Researcher: The target is a bacterial DUF1353 domain-containing protein: MRAFDRREFLIQSALLSGVTLLGGPALAAKPKTLPAPSPAEWMDKWISDARAVEGALYLGRFADPTYFTTKPISWKPNPGQEQYKAVTVPVGFVTDFASIPRAFWSLLRPDGIYAYAAVIHDWLYWEQDRSKDTSDMTLKFAMQDFKIDALTINSIYGGVRAGGGSAWTGNKRLKASGEKRILKRFPDDPTTRWDDWKKRPDVF

The starting minibinder is: DKELEEFEKAFIKLMVDLLKDGGNPDKLEKKLKKGLKKLEEKAKKTKNKEIKKKLKEMIEILKELIEDLKKQ

Predicted complex (target, then binder):
Amino acid sequence: MRAFDRREFLIQSALLSGVTLLGGPALAAKPKTLPAPSPAEWMDKWISDARAVEGALYLGRFADPTYFTTKPISWKPNPGQEQYKAVTVPVGFVTDFASIPRAFWSLLRPDGIYAYAAVIHDWLYWEQDRSKDTSDMTLKFAMQDFKIDALTINSIYGGVRAGGGSAWTGNKRLKASGEKRILKRFPDDPTTRWDDWKKRPDVF
Amino acid sequence: DKELEEFEKAFIKLMVDLLKDGGNPDKLEKKLKKGLKKLEEKAKKTKNKEIKKKLKEMIEILKELIEDLKKQ
Repeated sequence: MRAFDRREFLIQSALLSGVTLLGGPALAAKPKTLPAPSPAEWMDKWISDARAVEGALYLGRFADPTYFTTKPISWKPNPGQEQYKAVTVPVGFVTDFASIPRAFWSLLRPDGIYAYAAVIHDWLYWEQDRSKDTSDMTLKFAMQDFKIDALTINSIYGGVRAGGGSAWTGNKRLKASGEKRILKRFPDDPTTRWDDWKKRPDVF
Repeated sequence: DKELEEFEKAFIKLMVDLLKDGGNPDKLEKKLKKGLKKLEEKAKKTKNKEIKKKLKEMIEILKELIEDLKKQ
């Protein structure tokens, strides 16, 4: 994975629908003229090329501004970050980016390079299998993996550290009250609203 | 708590403004140091423990930002 800006995220999202690089191309460049790398050298190159994130970000959208993942995405700790657990965001996770303070949303449009990291962060704010501090730091690491500039990363990180507590506490209450956020059925009709879909008995 | 929400909103606005204005590192550092001084003064004066804790957290975030800008 490479660093993204807004335009590169859109280009990479479209390309990843047809790109096989993560699926197998690590071996395709090997056979002709070079001595075979050792298993360790091959693995080091593969890790370096693959980065810490896996899976293209594919979002379906409800008629209201709420999204759901249609394929899993993940983040893994980089060397030196081993104390942080890997993250897998499941298929069907419903997200509205609310773990990121609303004032940033004009800068984090759906076509923005921050969206991948923001979905991971929104998932951690819902699942809460680790602390808020760890979740916020994972957001920072994921943005670094997309080569987002340091000012942007630290501004967003500062905002969620200072302002994300309401979203964290609110999600705890919603989850305790029975709200679900992992769909097993996606809407077929493009005019479907999340507020209506979530009330159906067979969608979670 | 309305007062806590107001501090959070102001801090988030500062972060958004830094992102929008991120062209001149000297101006950014000066703005951050000014905000840091205001937060430190307010944290000394406030008696509410929850607000004081939040202000100290914001102070630490600004200190980290200022340090990161010096390394660029």

Modeller: Every structure and binding outcome here is computed, and none is measured.

Researcher: The first trial is E8→K/I12→V, in the binder's first helix. E8 grazes target A162, and I12 rests on target P101. How does its affinity compare with the start?

Modeller: It is predicted to fall short, so the start remains the current lead. K8 still grazes A162, V12 only skims the surface around target P101 and F104, and binder K54 loses its hydrogen bond to A162's backbone. Either mutation could be responsible.

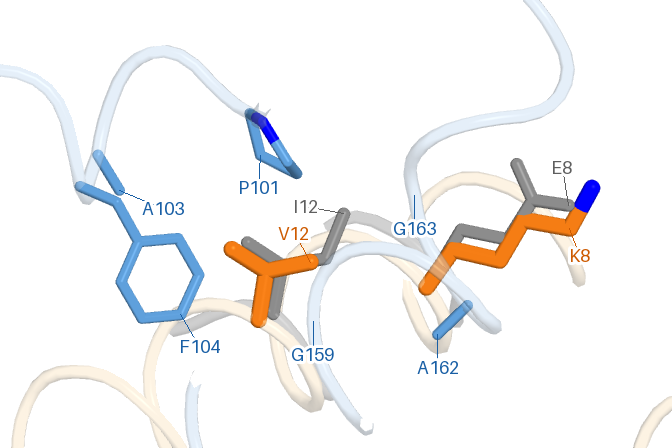
E8→K/I12→V near target P101, F104 and A162, with old side chains gray, new ones orange and target residues blue. Here and below, any dashes link polar atoms that lie close in one sampled model; the discussion ignores those that don't recur across predictions.

Researcher: Is the effect of E8→K alone, at that marginal A162 contact, positive, negative or null?

Modeller: Negative, by prediction. No reliable pose emerges. The charge reversal could account for the previous setback, though such a faint contact doesn't explain why.

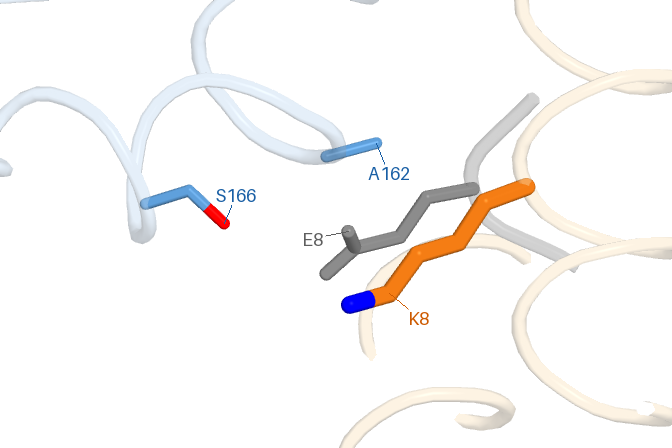
E8→K laid onto the earlier pose, near target A162 and S166.

Researcher: What happens with M58→P/L69→K in the third helix? M58 packs against target A162, while L69 has no lasting contact.

Modeller: Predicted binding deteriorates sharply, and the binder can't be placed with confidence. Proline lacks the backbone NH that a helix needs, making it the likelier culprit, but neither mutation is tested alone.

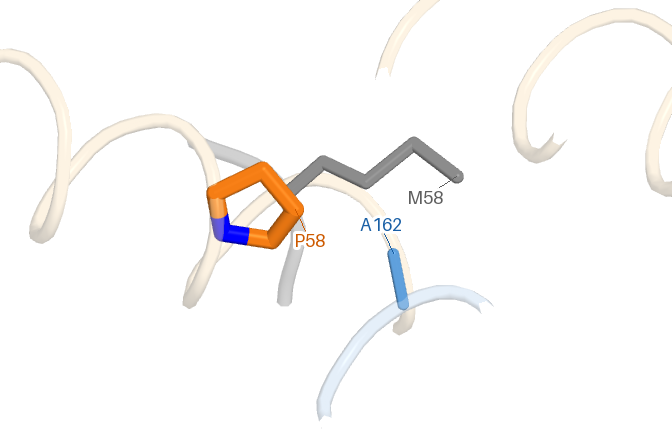
M58→P beside target A162.

Researcher: Would I12→V/D68→N bind any differently? I12 touches target P101, and D68, in the third helix, hydrogen-bonds to target N154.

Modeller: Essentially no differently in the model, and neither is kept. V12 packs on target P101 and F104, while N68 only brushes N154. Valine seems tolerable here, though a gain could be masking a loss.

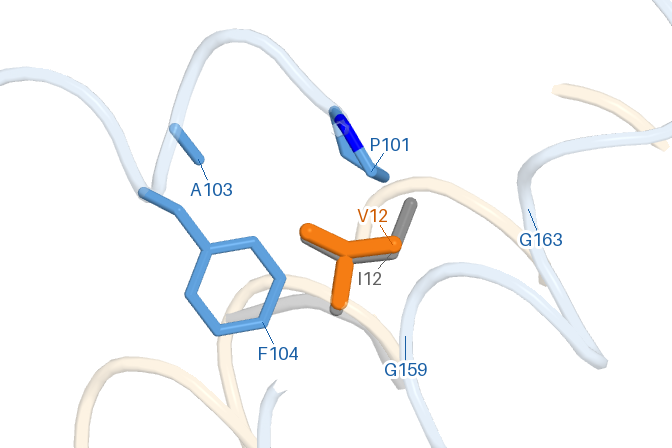
I12→V among target P101, A103 and F104.

Researcher: Would F11→V improve on the current lead? That first-helix ring lies against target A162.

Modeller: No, it's a predicted setback. V11 still reaches A162 and binder I12 gains target G163, but binder K54 loses its hydrogen bond and I61 leaves target G158. Alanine and glycine expose a flat surface, which a broad ring probably covers better.

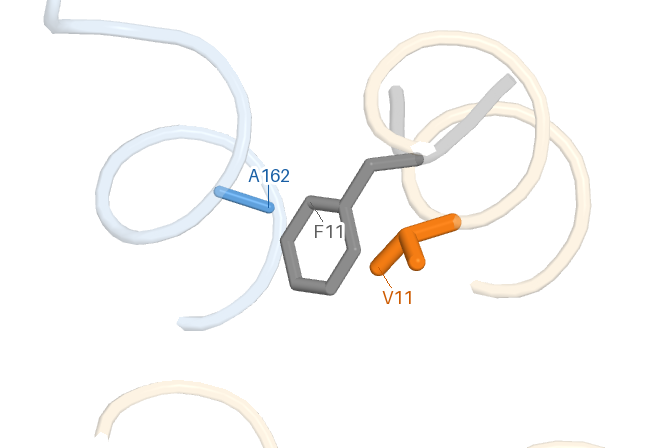
F11→V beside target A162.

Researcher: How does K54→N compare? This third-helix lysine supplies the hydrogen bond to target A162's backbone.

Modeller: Its computed affinity falls short of the current lead. N54 makes no steady contact, presumably because asparagine is too short to reach.

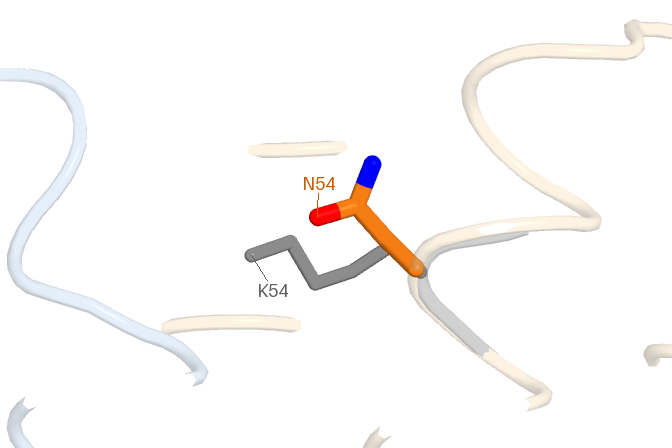
K54→N, with no target residue close enough to draw.

Researcher: What is the effect of G22→K/K54→E? G22, in the loop after the first helix, has no stable contact, and K54 makes that same backbone bond.

Modeller: Positive for predicted affinity, and this becomes the current lead. K22 forms a salt bridge with target D149 and a hydrogen bond to T152, and binder I12 gains target G163. E54 holds no contact. Since losing that bond with asparagine is unfavorable, K22 plausibly more than compensates, though it isn't isolated.

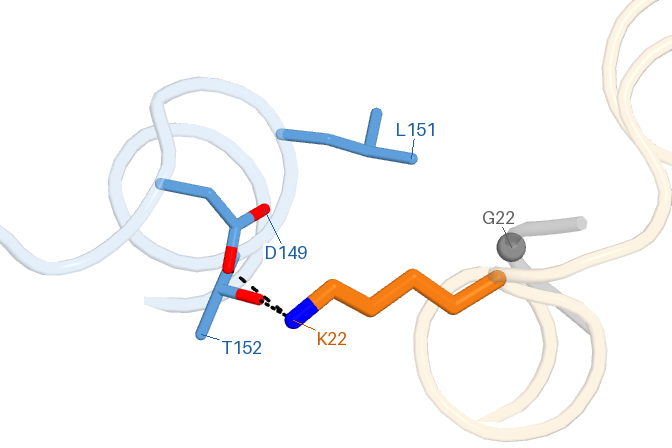
G22→K near target D149, L151 and T152.

Researcher: What happens with I12→V/V16→P? I12 now touches target P101 and G163, and V16, a turn along, touches target A103 and F104.

Modeller: Modelled binding deteriorates badly, with no dependable pose. V12 is tolerated in an earlier pairing, so I suspect proline distorts the helix where it meets F104.

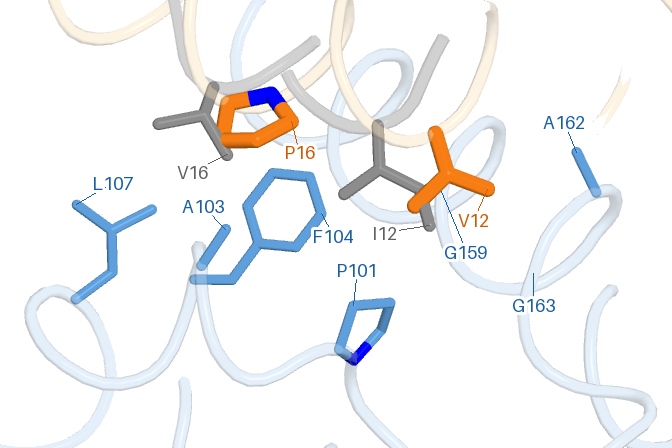
I12→V/V16→P near target P101, A103, F104 and L107.

Researcher: Would M15→V/L18→Y change binding? Both lie in the first helix, M15 against target F104, S155 and G158, and L18 just reaching S155.

Modeller: Yes, it is expected to bind far more weakly, and its placement is uncertain. Valine may lack methionine's flexible reach, or tyrosine may crowd the interface. This trial can't separate them.

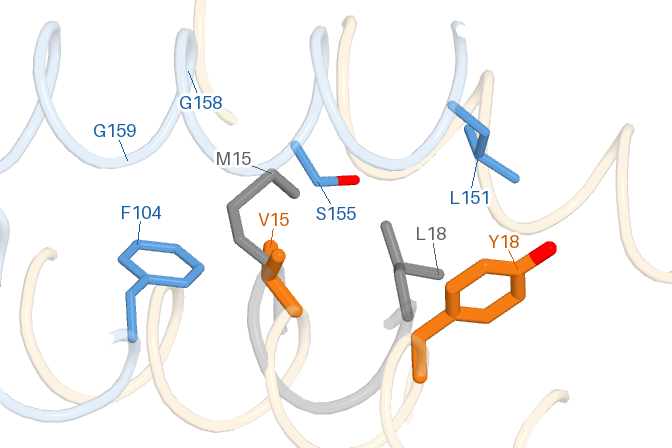
M15→V/L18→Y near target F104, L151, S155 and G158.

Researcher: Would F11→H/L19→T be an improvement? F11 covers target G158 and A162, and L19, late in the same helix, nestles against target F104, L107, T152 and S155.

Modeller: No, a large predicted setback, without a trustworthy pose. Both mutations put polar groups against largely nonpolar surface, which probably undermines the packing, though their shares are unknown.

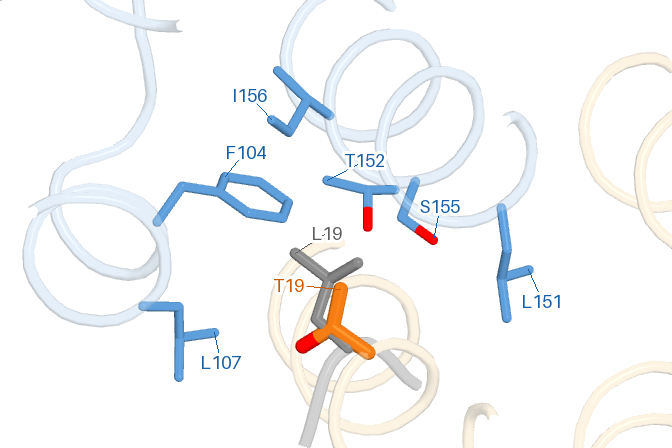
L19→T among target F104, L107, T152 and S155.

Researcher: How does E57→L/I61→M compare? In the third helix, E57 forms a salt bridge with target R161, and I61 packs on target G158 and R161.

Modeller: It closely matches the current lead in predicted affinity and isn't adopted. M61 keeps both contacts, while L57 merely grazes R161. The bridge may contribute little, as is common for exposed ion pairs.

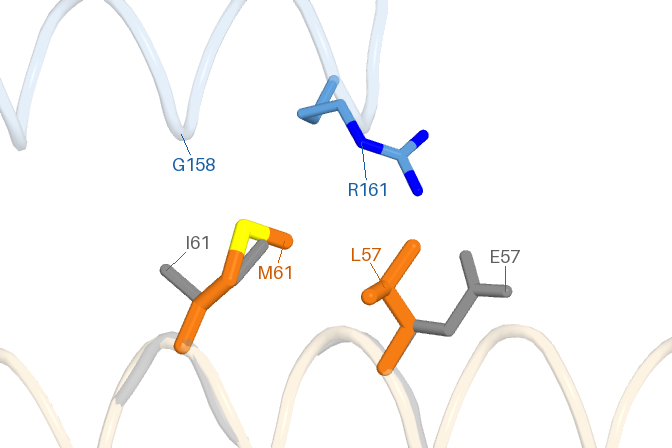
E57→L/I61→M beside target G158 and R161.

Researcher: What is the effect of L65→S? This third-helix leucine leans on target N154.

Modeller: Strongly positive in the prediction, making it the current lead. S65 hydrogen-bonds to N154, binder M15's backbone bonds to target S155, and binder L18 packs on both target residues, although E57's salt bridge goes. A small hydroxyl side chain likely suits the asparagine and lets the first helix settle closer.

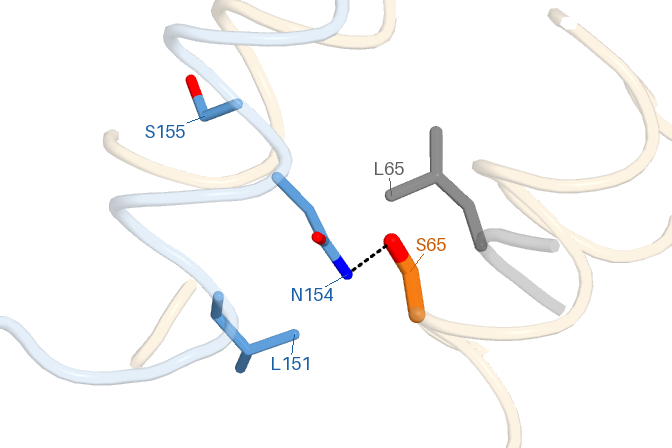
L65→S near target L151, N154 and S155.

Researcher: What happens with K53→L? In the current lead, this third-helix lysine forms a salt bridge with target D133.

Modeller: Predicted binding stays about level, and K53 is retained. L53 has no persistent contact, so this bridge also appears dispensable.

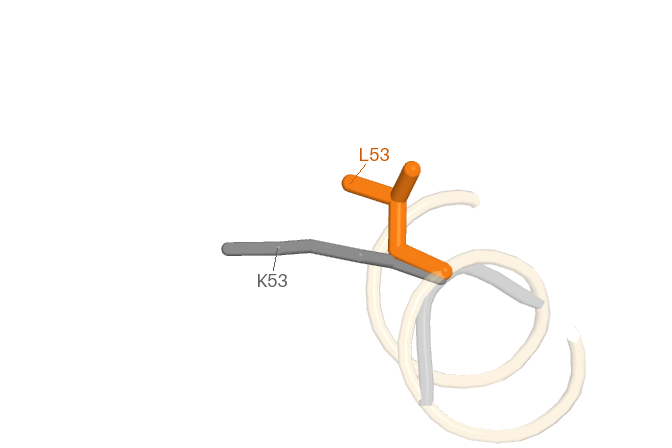
K53→L, with no target residue close enough to draw.

Researcher: Would E8→K/V16→L bind differently? E8 now packs on target A162, and V16 on target A103, F104 and L107.

Modeller: Yes, more strongly by prediction, and it becomes the current lead. L16 keeps those partners, while K8 only skims A162. Binder I12 trades target G163 for F104, L19 leaves F104, and Q72 reaches target L151. E57's salt bridge returns and K53's goes. Leucine may fill this hydrophobic patch better and is a better helix former. E8→K alone is unfavorable in the starting design, which points toward L16 without proving it.

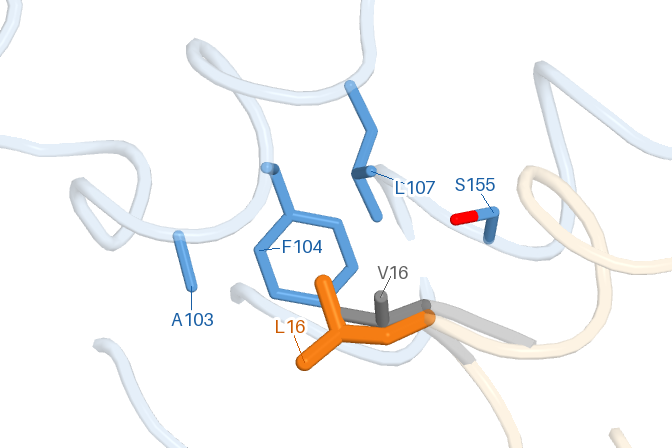
V16→L against target A103, F104 and L107.

Researcher: Would F11→L/S65→T improve on the current lead? F11 covers target G158 and A162, and S65 hydrogen-bonds to target N154.

Modeller: No, the model indicates a setback. L11 keeps only A162. T65 retains the bond and adds target L151, but binder L18 comes off target N154 and S155, and L19 shifts from target L107 to F104. Other new contacts don't compensate. Losing the ring or adding threonine's methyl could each disturb the fit.

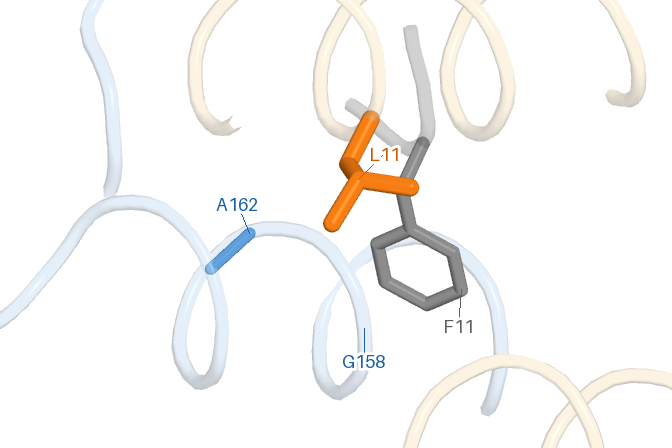
F11→L beside target G158 and A162.

Researcher: Which design is best overall?

Modeller: The one carrying E8→K/V16→L/G22→K/K54→E/L65→S, with a confidently modelled interface and far better predicted binding than the start: DKELEEFKKAFIKLMLDLLKDKGNPDKLEKKLKKGLKKLEEKAKKTKNKEIKKELKEMIEILKESIEDLKKQ

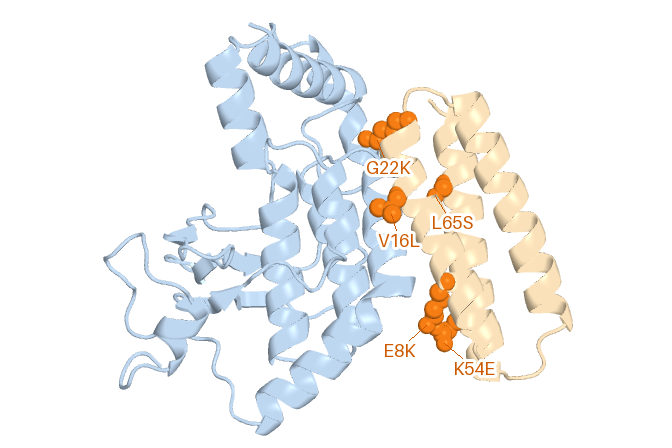
The final complex, with the target pale blue, the binder pale orange and side chains that differ from the start as orange spheres.

Researcher: What does this target want from a binder?

Modeller: The predictions favor a hydrophobic face on the binder's first helix: an aromatic F11 over target G158 and A162, I12 and a long M15 against target F104, and leucines at 16 and 19 around target L107. On the third helix, isoleucine or methionine at 61 covers target G158 and R161.

They also favor polar partners nearby. The clearest case is a small serine at binder 65 facing target N154, with L18 packing alongside. A lysine at binder 22 reaches target D149 and T152, though its evidence comes from a paired mutation. The salt bridges from binder 53 and 57 seem optional.

The designs predicted to fare worst put proline in a contacting helix, or shrink or polarize the hydrophobic face at 11, 15 and 19. Those all involve paired mutations, but together they argue for keeping the helices intact and that face well filled.